Biochemist: The site on this WYL domain-containing protein from Crateriforma mixes exposed hydrophobic side chains with arginines and acidic residues. How does a nanobody cover the greasy parts while accommodating the charges? Here are the sequences.

Target: MTERELKRMRSLLMKASDPDRYAARIQYIDADGKVTDRIISPIRMTTPTTVRALCLQREEVRQFRLASIRTIELVPAHEVTMGRESEW

Starting nanobody: EVQLVESGGGVVQPGGSLRLSCVASRITISNHWMAWYRQTPGNQRDWLATISPRGSTLYADSVKGRFTVSRDNAKNTVYLQMNSLRPEDTALYYCRDLTDDYWGQGTLVTVSS

A model of the two together, with the target as the first chain:
Amino acid sequence: MTERELKRMRSLLMKASDPDRYAARIQYIDADGKVTDRIISPIRMTTPTTVRALCLQREEVRQFRLASIRTIELVPAHEVTMGRESEW
Amino acid sequence: EVQLVESGGGVVQPGGSLRLSCVASRITISNHWMAWYRQTPGNQRDWLATISPRGSTLYADSVKGRFTVSRDNAKNTVYLQMNSLRPEDTALYYCRDLTDDYWGQGTLVTVSS
């Protein structure tokens, strides 16, 4: 992962750390190499390459390695809240 | 040193209500993510609710609609209003500062039939 990719990812995570405005949708490679889709609310960077975040679907707070984030995009907060409240 | 102190736990009948408080000292929590957890014997602590610095709230499905997290930044305090309590809500309840990763010592809630 290049320094430019790390800087871009940190910027998106910072924007998504305002849960009134955004969450982050990520594809994450777990320790078994399995790719999972997650919606997270970033809380803070714990190291230059790891972030503490609330994983909304798993209902847990955990650390995510930036190198294991395959894709990241911002999701407007109202889409996350509307999706969860209306889902089901 | 930083302390989070929970209070308000006790014994209540099913269907009853309790309000828990978490007071922070030697840290200002107004710009921190705060959360409530609970733990039953032999199990890990389960996340229940989170409140962001600006007051946005998120809840675990098991408590959604029954529990409400709130904050009073002037009192450096976070609350958990628990309504419609059930015997399975019996647990030790913890406050957690998610931003700086501090835990309180817990307050016991017992819901007995």

Structural biologist: The structures and the changes in binding all come from computation, not measurement. Numbering runs sequentially along each chain, with no antibody scheme. The starting design is our reference until a variant improves on it.

Biochemist: Briefly, how does L58G, in the binder's CDR2, change binding?

Structural biologist: It is predicted to erode binding severely. The leucine rests against target L54, whereas the glycine variant has no reliable docked arrangement. Removing the side chain probably leaves that hydrophobic surface uncovered.

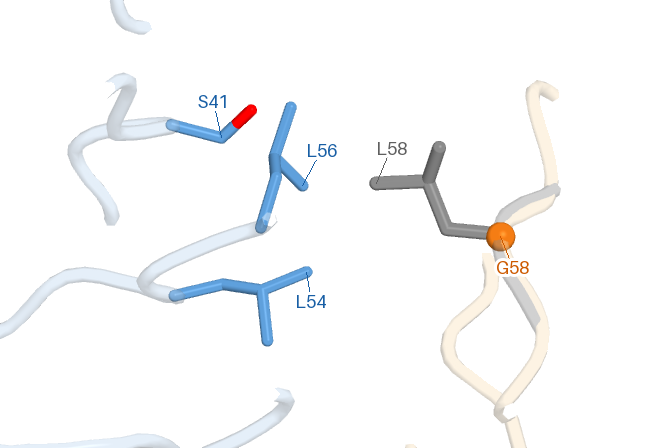
L58G overlaid on the earlier pose, with the old side chain gray, the new residue orange, and target S41, L54 and L56 blue. The close-ups each come from a single predicted structure, whose polar contacts are dashed; a bond that most other predictions lack is treated as absent in the text.

Biochemist: How would R96I, in CDR3, change engagement with the target?

Structural biologist: It weakens the modelled engagement. The arginine sits near the like-charged target R52, but isoleucine makes no lasting contact in its place. Framework D61 also loses its salt bridge to target R84, and binder K64 is no longer near that arginine. Relieving an apparent repulsion is not enough.

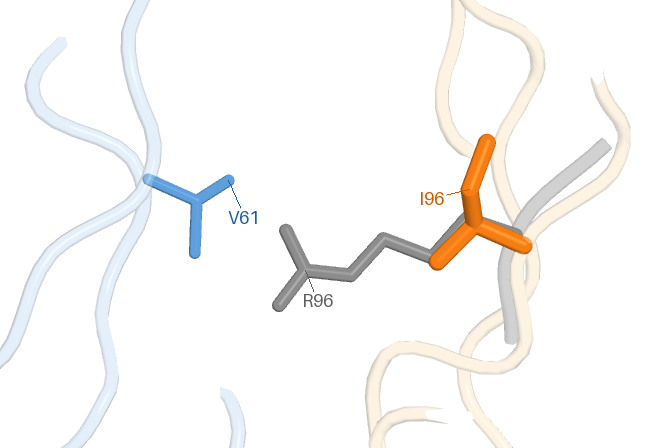
R96I with target V61.

Biochemist: Relative to the reference, would T99L in CDR3 be expected to raise or lower binding?

Structural biologist: Lower it, by the prediction. The threonine's backbone hydrogen-bonds to target R44. Leucine keeps that bond, adds a backbone bond to target R52 and leans on R44, so the contacts don't explain the decline.

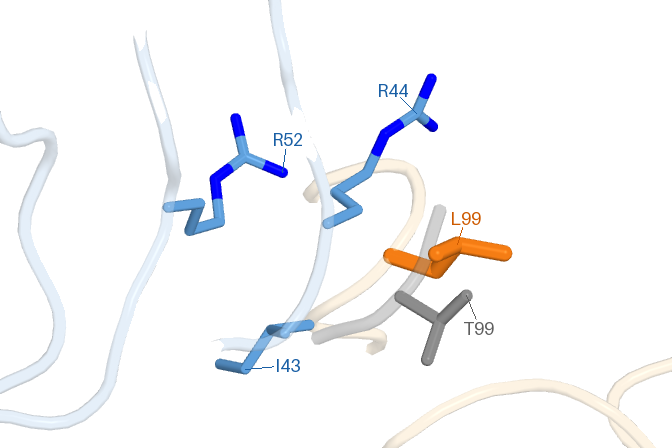
T99L with target I43, R44 and R52.

Biochemist: What does L98S, in the same loop, do to binding?

Structural biologist: Predicted binding falls sharply. The leucine nestles against target I43 and V61 while its backbone hydrogen-bonds to target R52. With serine, no dependable complex emerges, presumably because a small polar group cannot cover that hydrophobic patch.

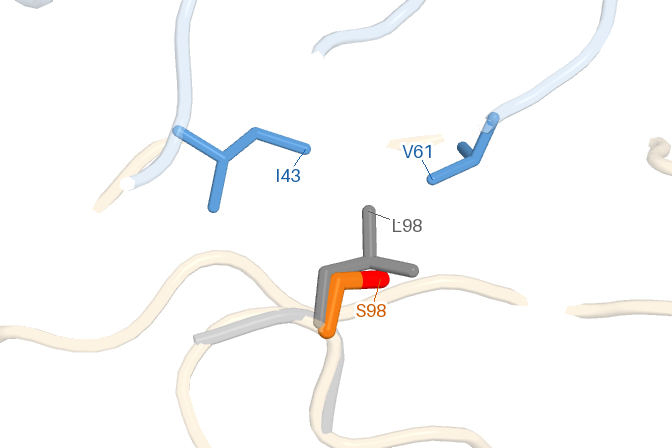
L98S overlaid on the earlier pose, with target I43 and V61.

Biochemist: How would D100Y, also in CDR3, affect engagement?

Structural biologist: It is expected to weaken it. The aspartate forms a salt bridge with target R44, and tyrosine merely lies against that arginine. Binder D61 and K64 again lose touch with target R84. Ring packing seems a poor substitute for charge pairing here.

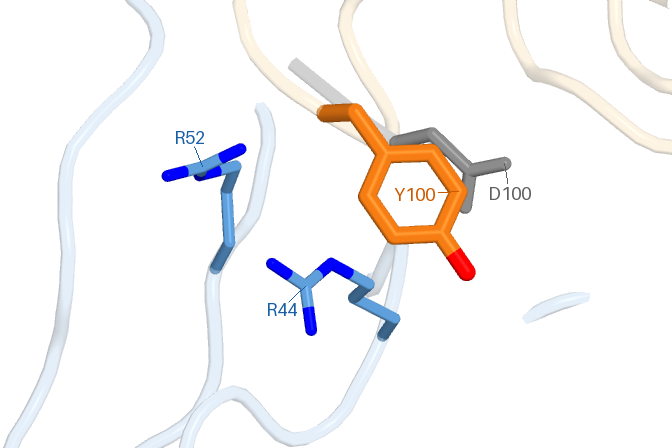
D100Y with target R44 and R52.

Biochemist: Would D100G be expected to raise or lower binding?

Structural biologist: Lower it, according to the model. The salt bridge to target R44 goes, and glycine offers no persistent contact. Since both a large and a tiny neutral replacement fall short, I infer that the negative charge matters.

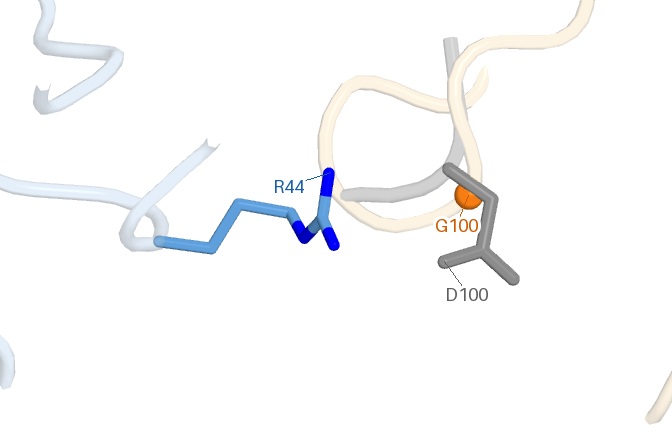
D100G with target R44.

Biochemist: What does R54K in the binder's CDR2 do?

Structural biologist: It boosts predicted binding and becomes the reference. Arginine and lysine both form a salt bridge with target D18. Lysine's compact charged tip may suit that acidic loop better, but the contacts don't reveal why.

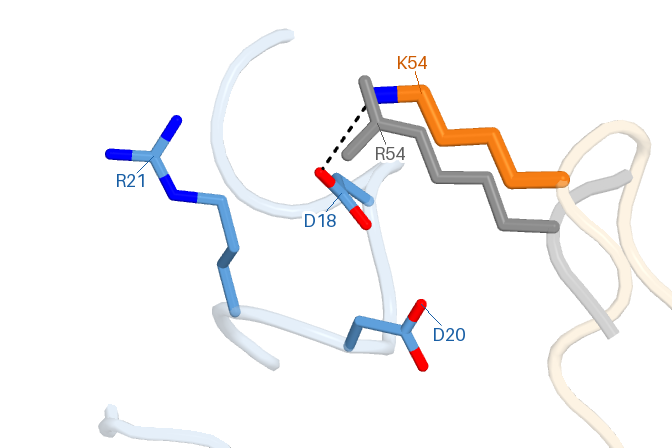
R54K with target D18, D20 and R21.

Biochemist: With R54K in place, how would T99N change engagement?

Structural biologist: It greatly weakens it in the model. In this reference the threonine's backbone bonds to target R44 and R52, and asparagine keeps only R44. Binder W47 and L58 come off target L54, and binder D61 loses its backbone bond to target E59. Binder W33 and T50 pick up target S41 and L54, respectively, which suggests the nanobody shifts into a poorer fit.

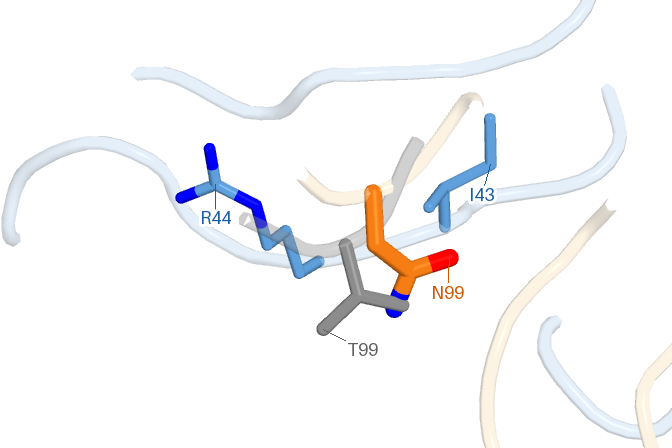
T99N with target I43 and R44.

Biochemist: Is S52D, in the binder's CDR2, predicted to raise or lower binding?

Structural biologist: Lower it drastically, the prediction says. The serine sits against target P19, and the aspartate variant cannot be docked with confidence. That proline lies between target D18 and D20, so another carboxylate may well be repelled.

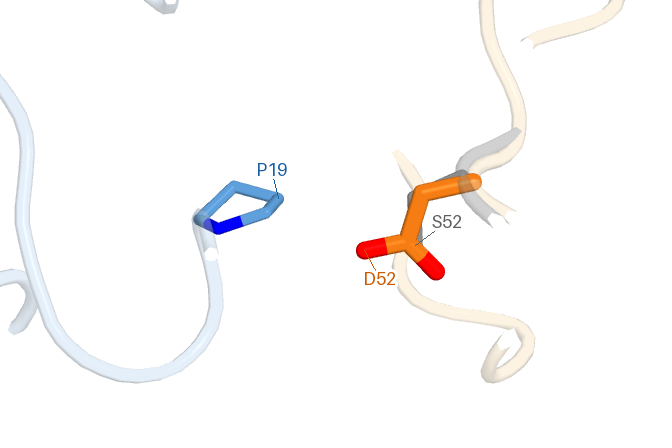
Binder S52D overlaid on the earlier pose, with target P19.

Biochemist: How does T57L, further along CDR2, change binding?

Structural biologist: It improves computed binding, so the reference now carries R54K/T57L. Neither threonine nor leucine makes sustained contact with the target. An indirect effect through the neighbouring binder S56 and L58 is possible, but that is conjecture.

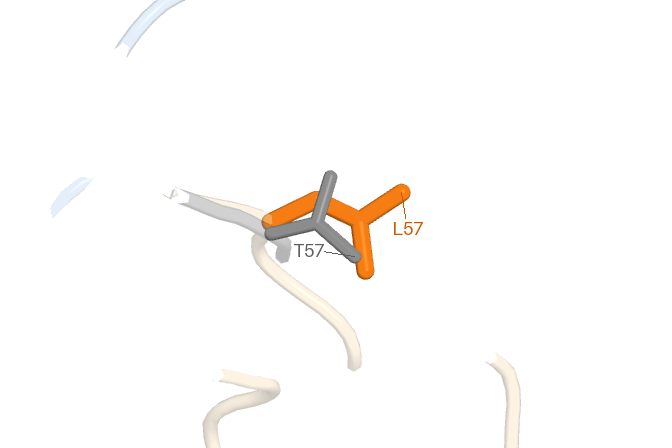
T57L, with no target residue near enough to draw.

Biochemist: How would L98D alter engagement?

Structural biologist: It is predicted to weaken it profoundly, leaving no credible pose. Although target R52 is nearby, the leucine side chain faces target I43 and V61. A carboxylate there would probably shed water without finding a good partner.

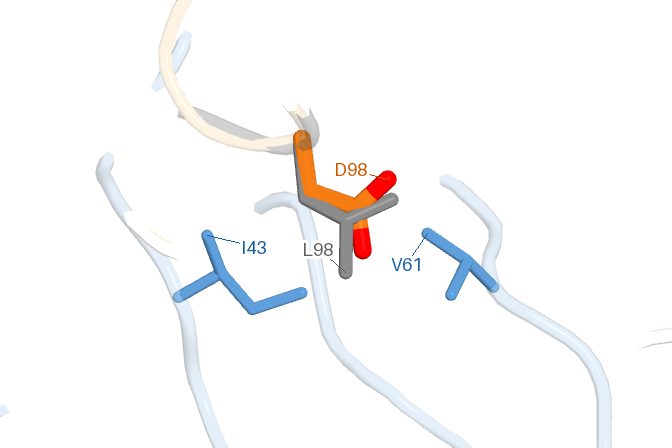
L98D overlaid on the earlier pose, with target I43 and V61.

Biochemist: Against the reference, would L58V be expected to raise or lower binding?

Structural biologist: Neither; predicted binding is about the same, and the reference keeps leucine. Here leucine touches target P19 and L54, while valine reaches only L54. Binder W33 gains contact with target S41, and binder K54 now also rests against target D18. A shorter hydrophobic group apparently suffices if it still covers target L54.

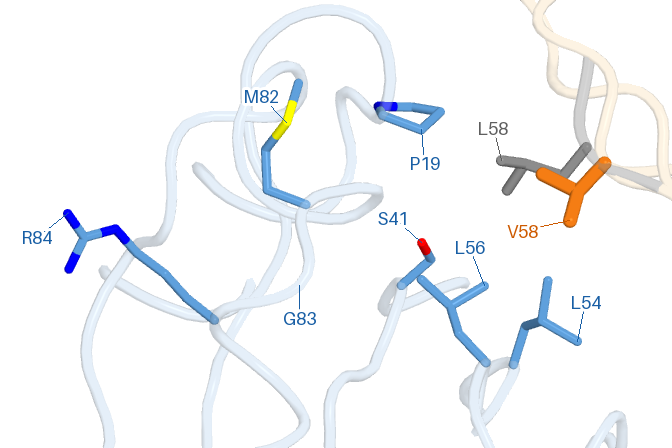
L58V with surrounding target residues, including P19, S41, L54 and L56.

Biochemist: What does the binder mutation K54L do to binding?

Structural biologist: It erodes modelled binding heavily. Leucine still touches target D18 but cannot replace lysine's salt bridge. Both arginine and lysine make that bridge, so positive charge looks like the important feature.

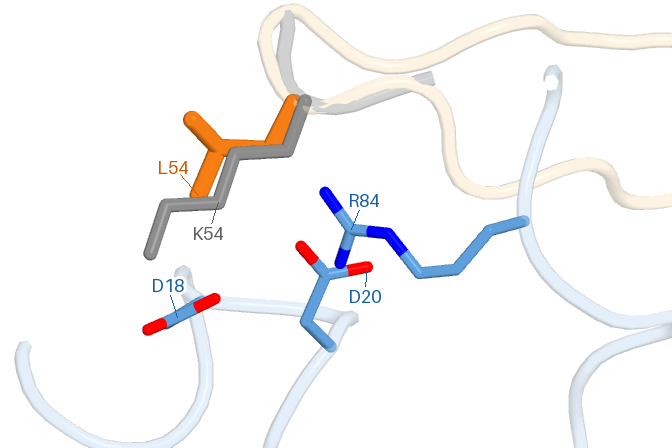
K54L, with the old binder overlaid on the new pose, beside target D18, D20 and R84.

Biochemist: How would D101I, in CDR3, change engagement?

Structural biologist: The prediction is much weaker engagement, with no trustworthy placement on the target. The aspartate both lies against target R52 and forms a salt bridge with it. Isoleucine could supply packing, but it leaves the charge unanswered, which is the likely cost.

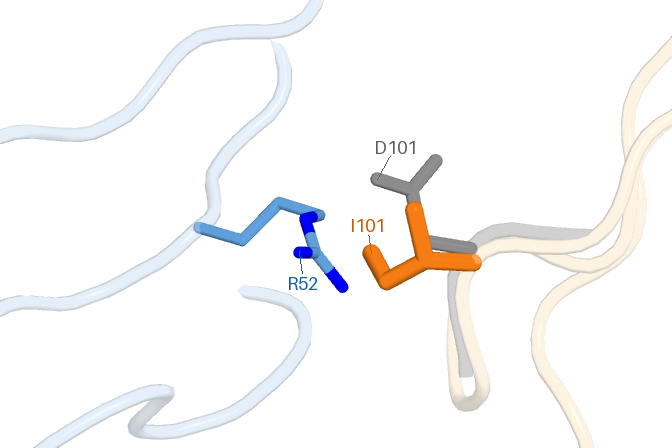
D101I overlaid on the earlier pose, with target R52.

Biochemist: Would W33M, in CDR1, be expected to raise or lower binding?

Structural biologist: Lower it, and by a lot in the model. The tryptophan spans target P19 and I43, and with methionine the binding mode becomes uncertain. Methionine is hydrophobic too, but a thin, flexible chain probably cannot stand in for a broad, rigid ring.

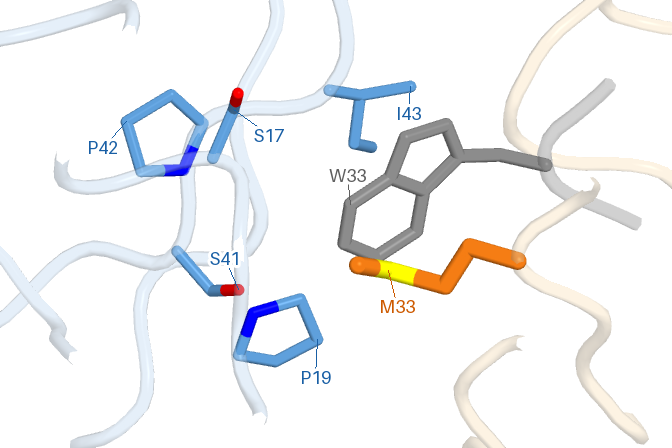
W33M overlaid on the earlier pose, with target S17, P19, S41, P42 and I43.

Biochemist: Briefly, how does L58S change binding?

Structural biologist: It cuts predicted binding steeply. Leucine's packing against target P19 and L54 gives way to no convincing complex. With valine tolerated and glycine and serine not, this position seems to need some nonpolar bulk.

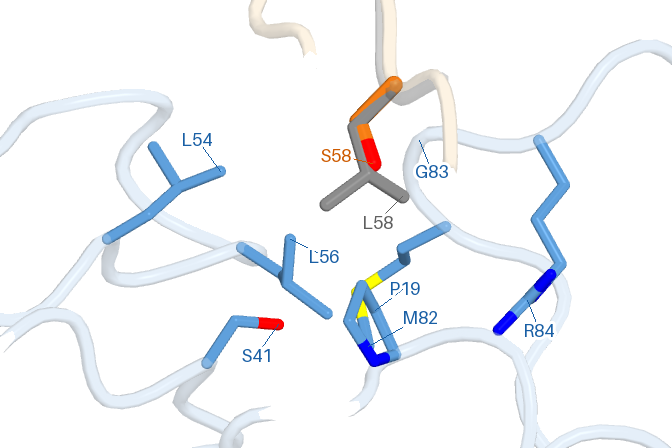
L58S overlaid on the earlier pose, with nearby target residues including P19, S41, L54 and L56.

Biochemist: How would R96F affect engagement?

Structural biologist: It weakens it, as modelled. Phenylalanine removes the like charge near target R52 but finds no stable contact. Binder T99 loses its backbone bond to target R52, and binder D101 takes over from D100 in pairing with target R44. Since isoleucine also does worse, the arginine may help organize CDR3.

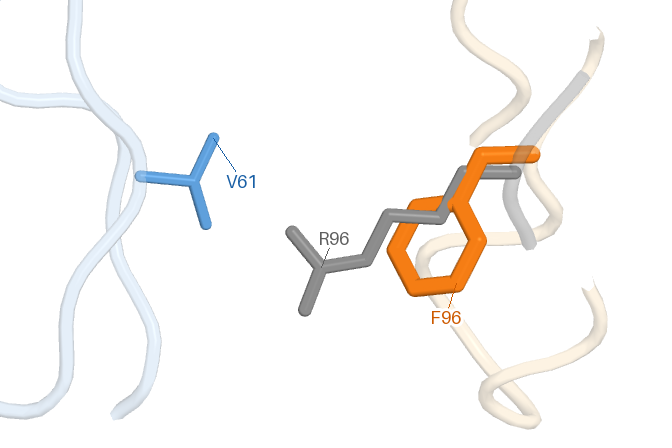
R96F with target V61.

Biochemist: Relative to the reference, is L98F predicted to raise or lower binding?

Structural biologist: It is expected to lower it greatly. Leucine fits against target I43 and V61, yet the equally nonpolar phenylalanine yields no well-defined complex. Taken with serine and aspartate, that suggests the spot selects for shape as well as hydrophobicity.

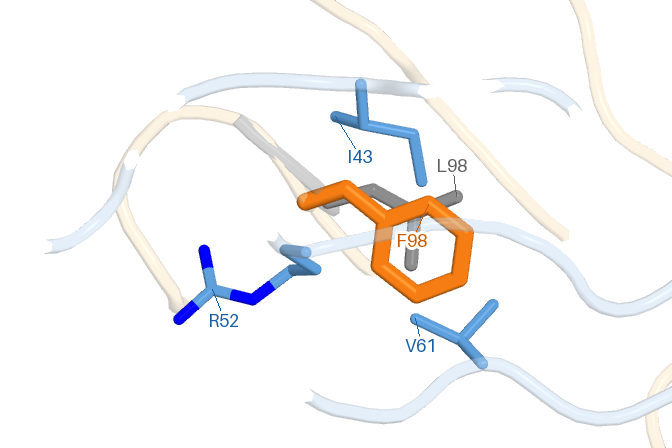
L98F overlaid on the earlier pose, with target I43, R52 and V61.

Biochemist: Which design is best overall?

Structural biologist: R54K/T57L, which is predicted to bind far better than the start and has a confidently modelled interface.

Its sequence is: EVQLVESGGGVVQPGGSLRLSCVASRITISNHWMAWYRQTPGNQRDWLATISPKGSLLYADSVKGRFTVSRDNAKNTVYLQMNSLRPEDTALYYCRDLTDDYWGQGTLVTVSS

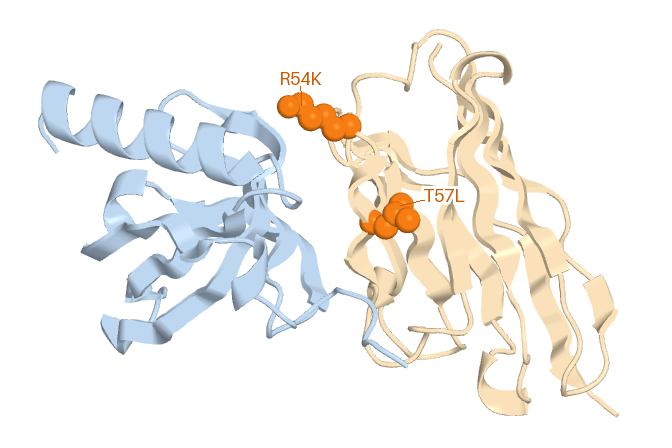
The whole final complex, with the target pale blue, the binder pale orange, and side chains that differ from the start as orange spheres.

Biochemist: So what does this target want from a binder?

Structural biologist: The predictions favor well-fitted hydrophobic groups bordered by complementary charges. On the binder, that means tryptophan at 33 across target P19 and I43, leucine at 98 against target I43 and V61, and leucine or valine at 58 over target L54. They favor aspartates at binder 100 and 101 for target R44 and R52, and a positive charge at binder 54, preferably lysine, for target D18. Binder L57, R96 and T99 are also preferred, though their contacts don't fully explain why.

They argue against an acid at binder 52, glycine or serine at 58, methionine at 33, a polar or aromatic residue at 98, and trading the salt bridges at 54, 100 or 101 for nonpolar packing.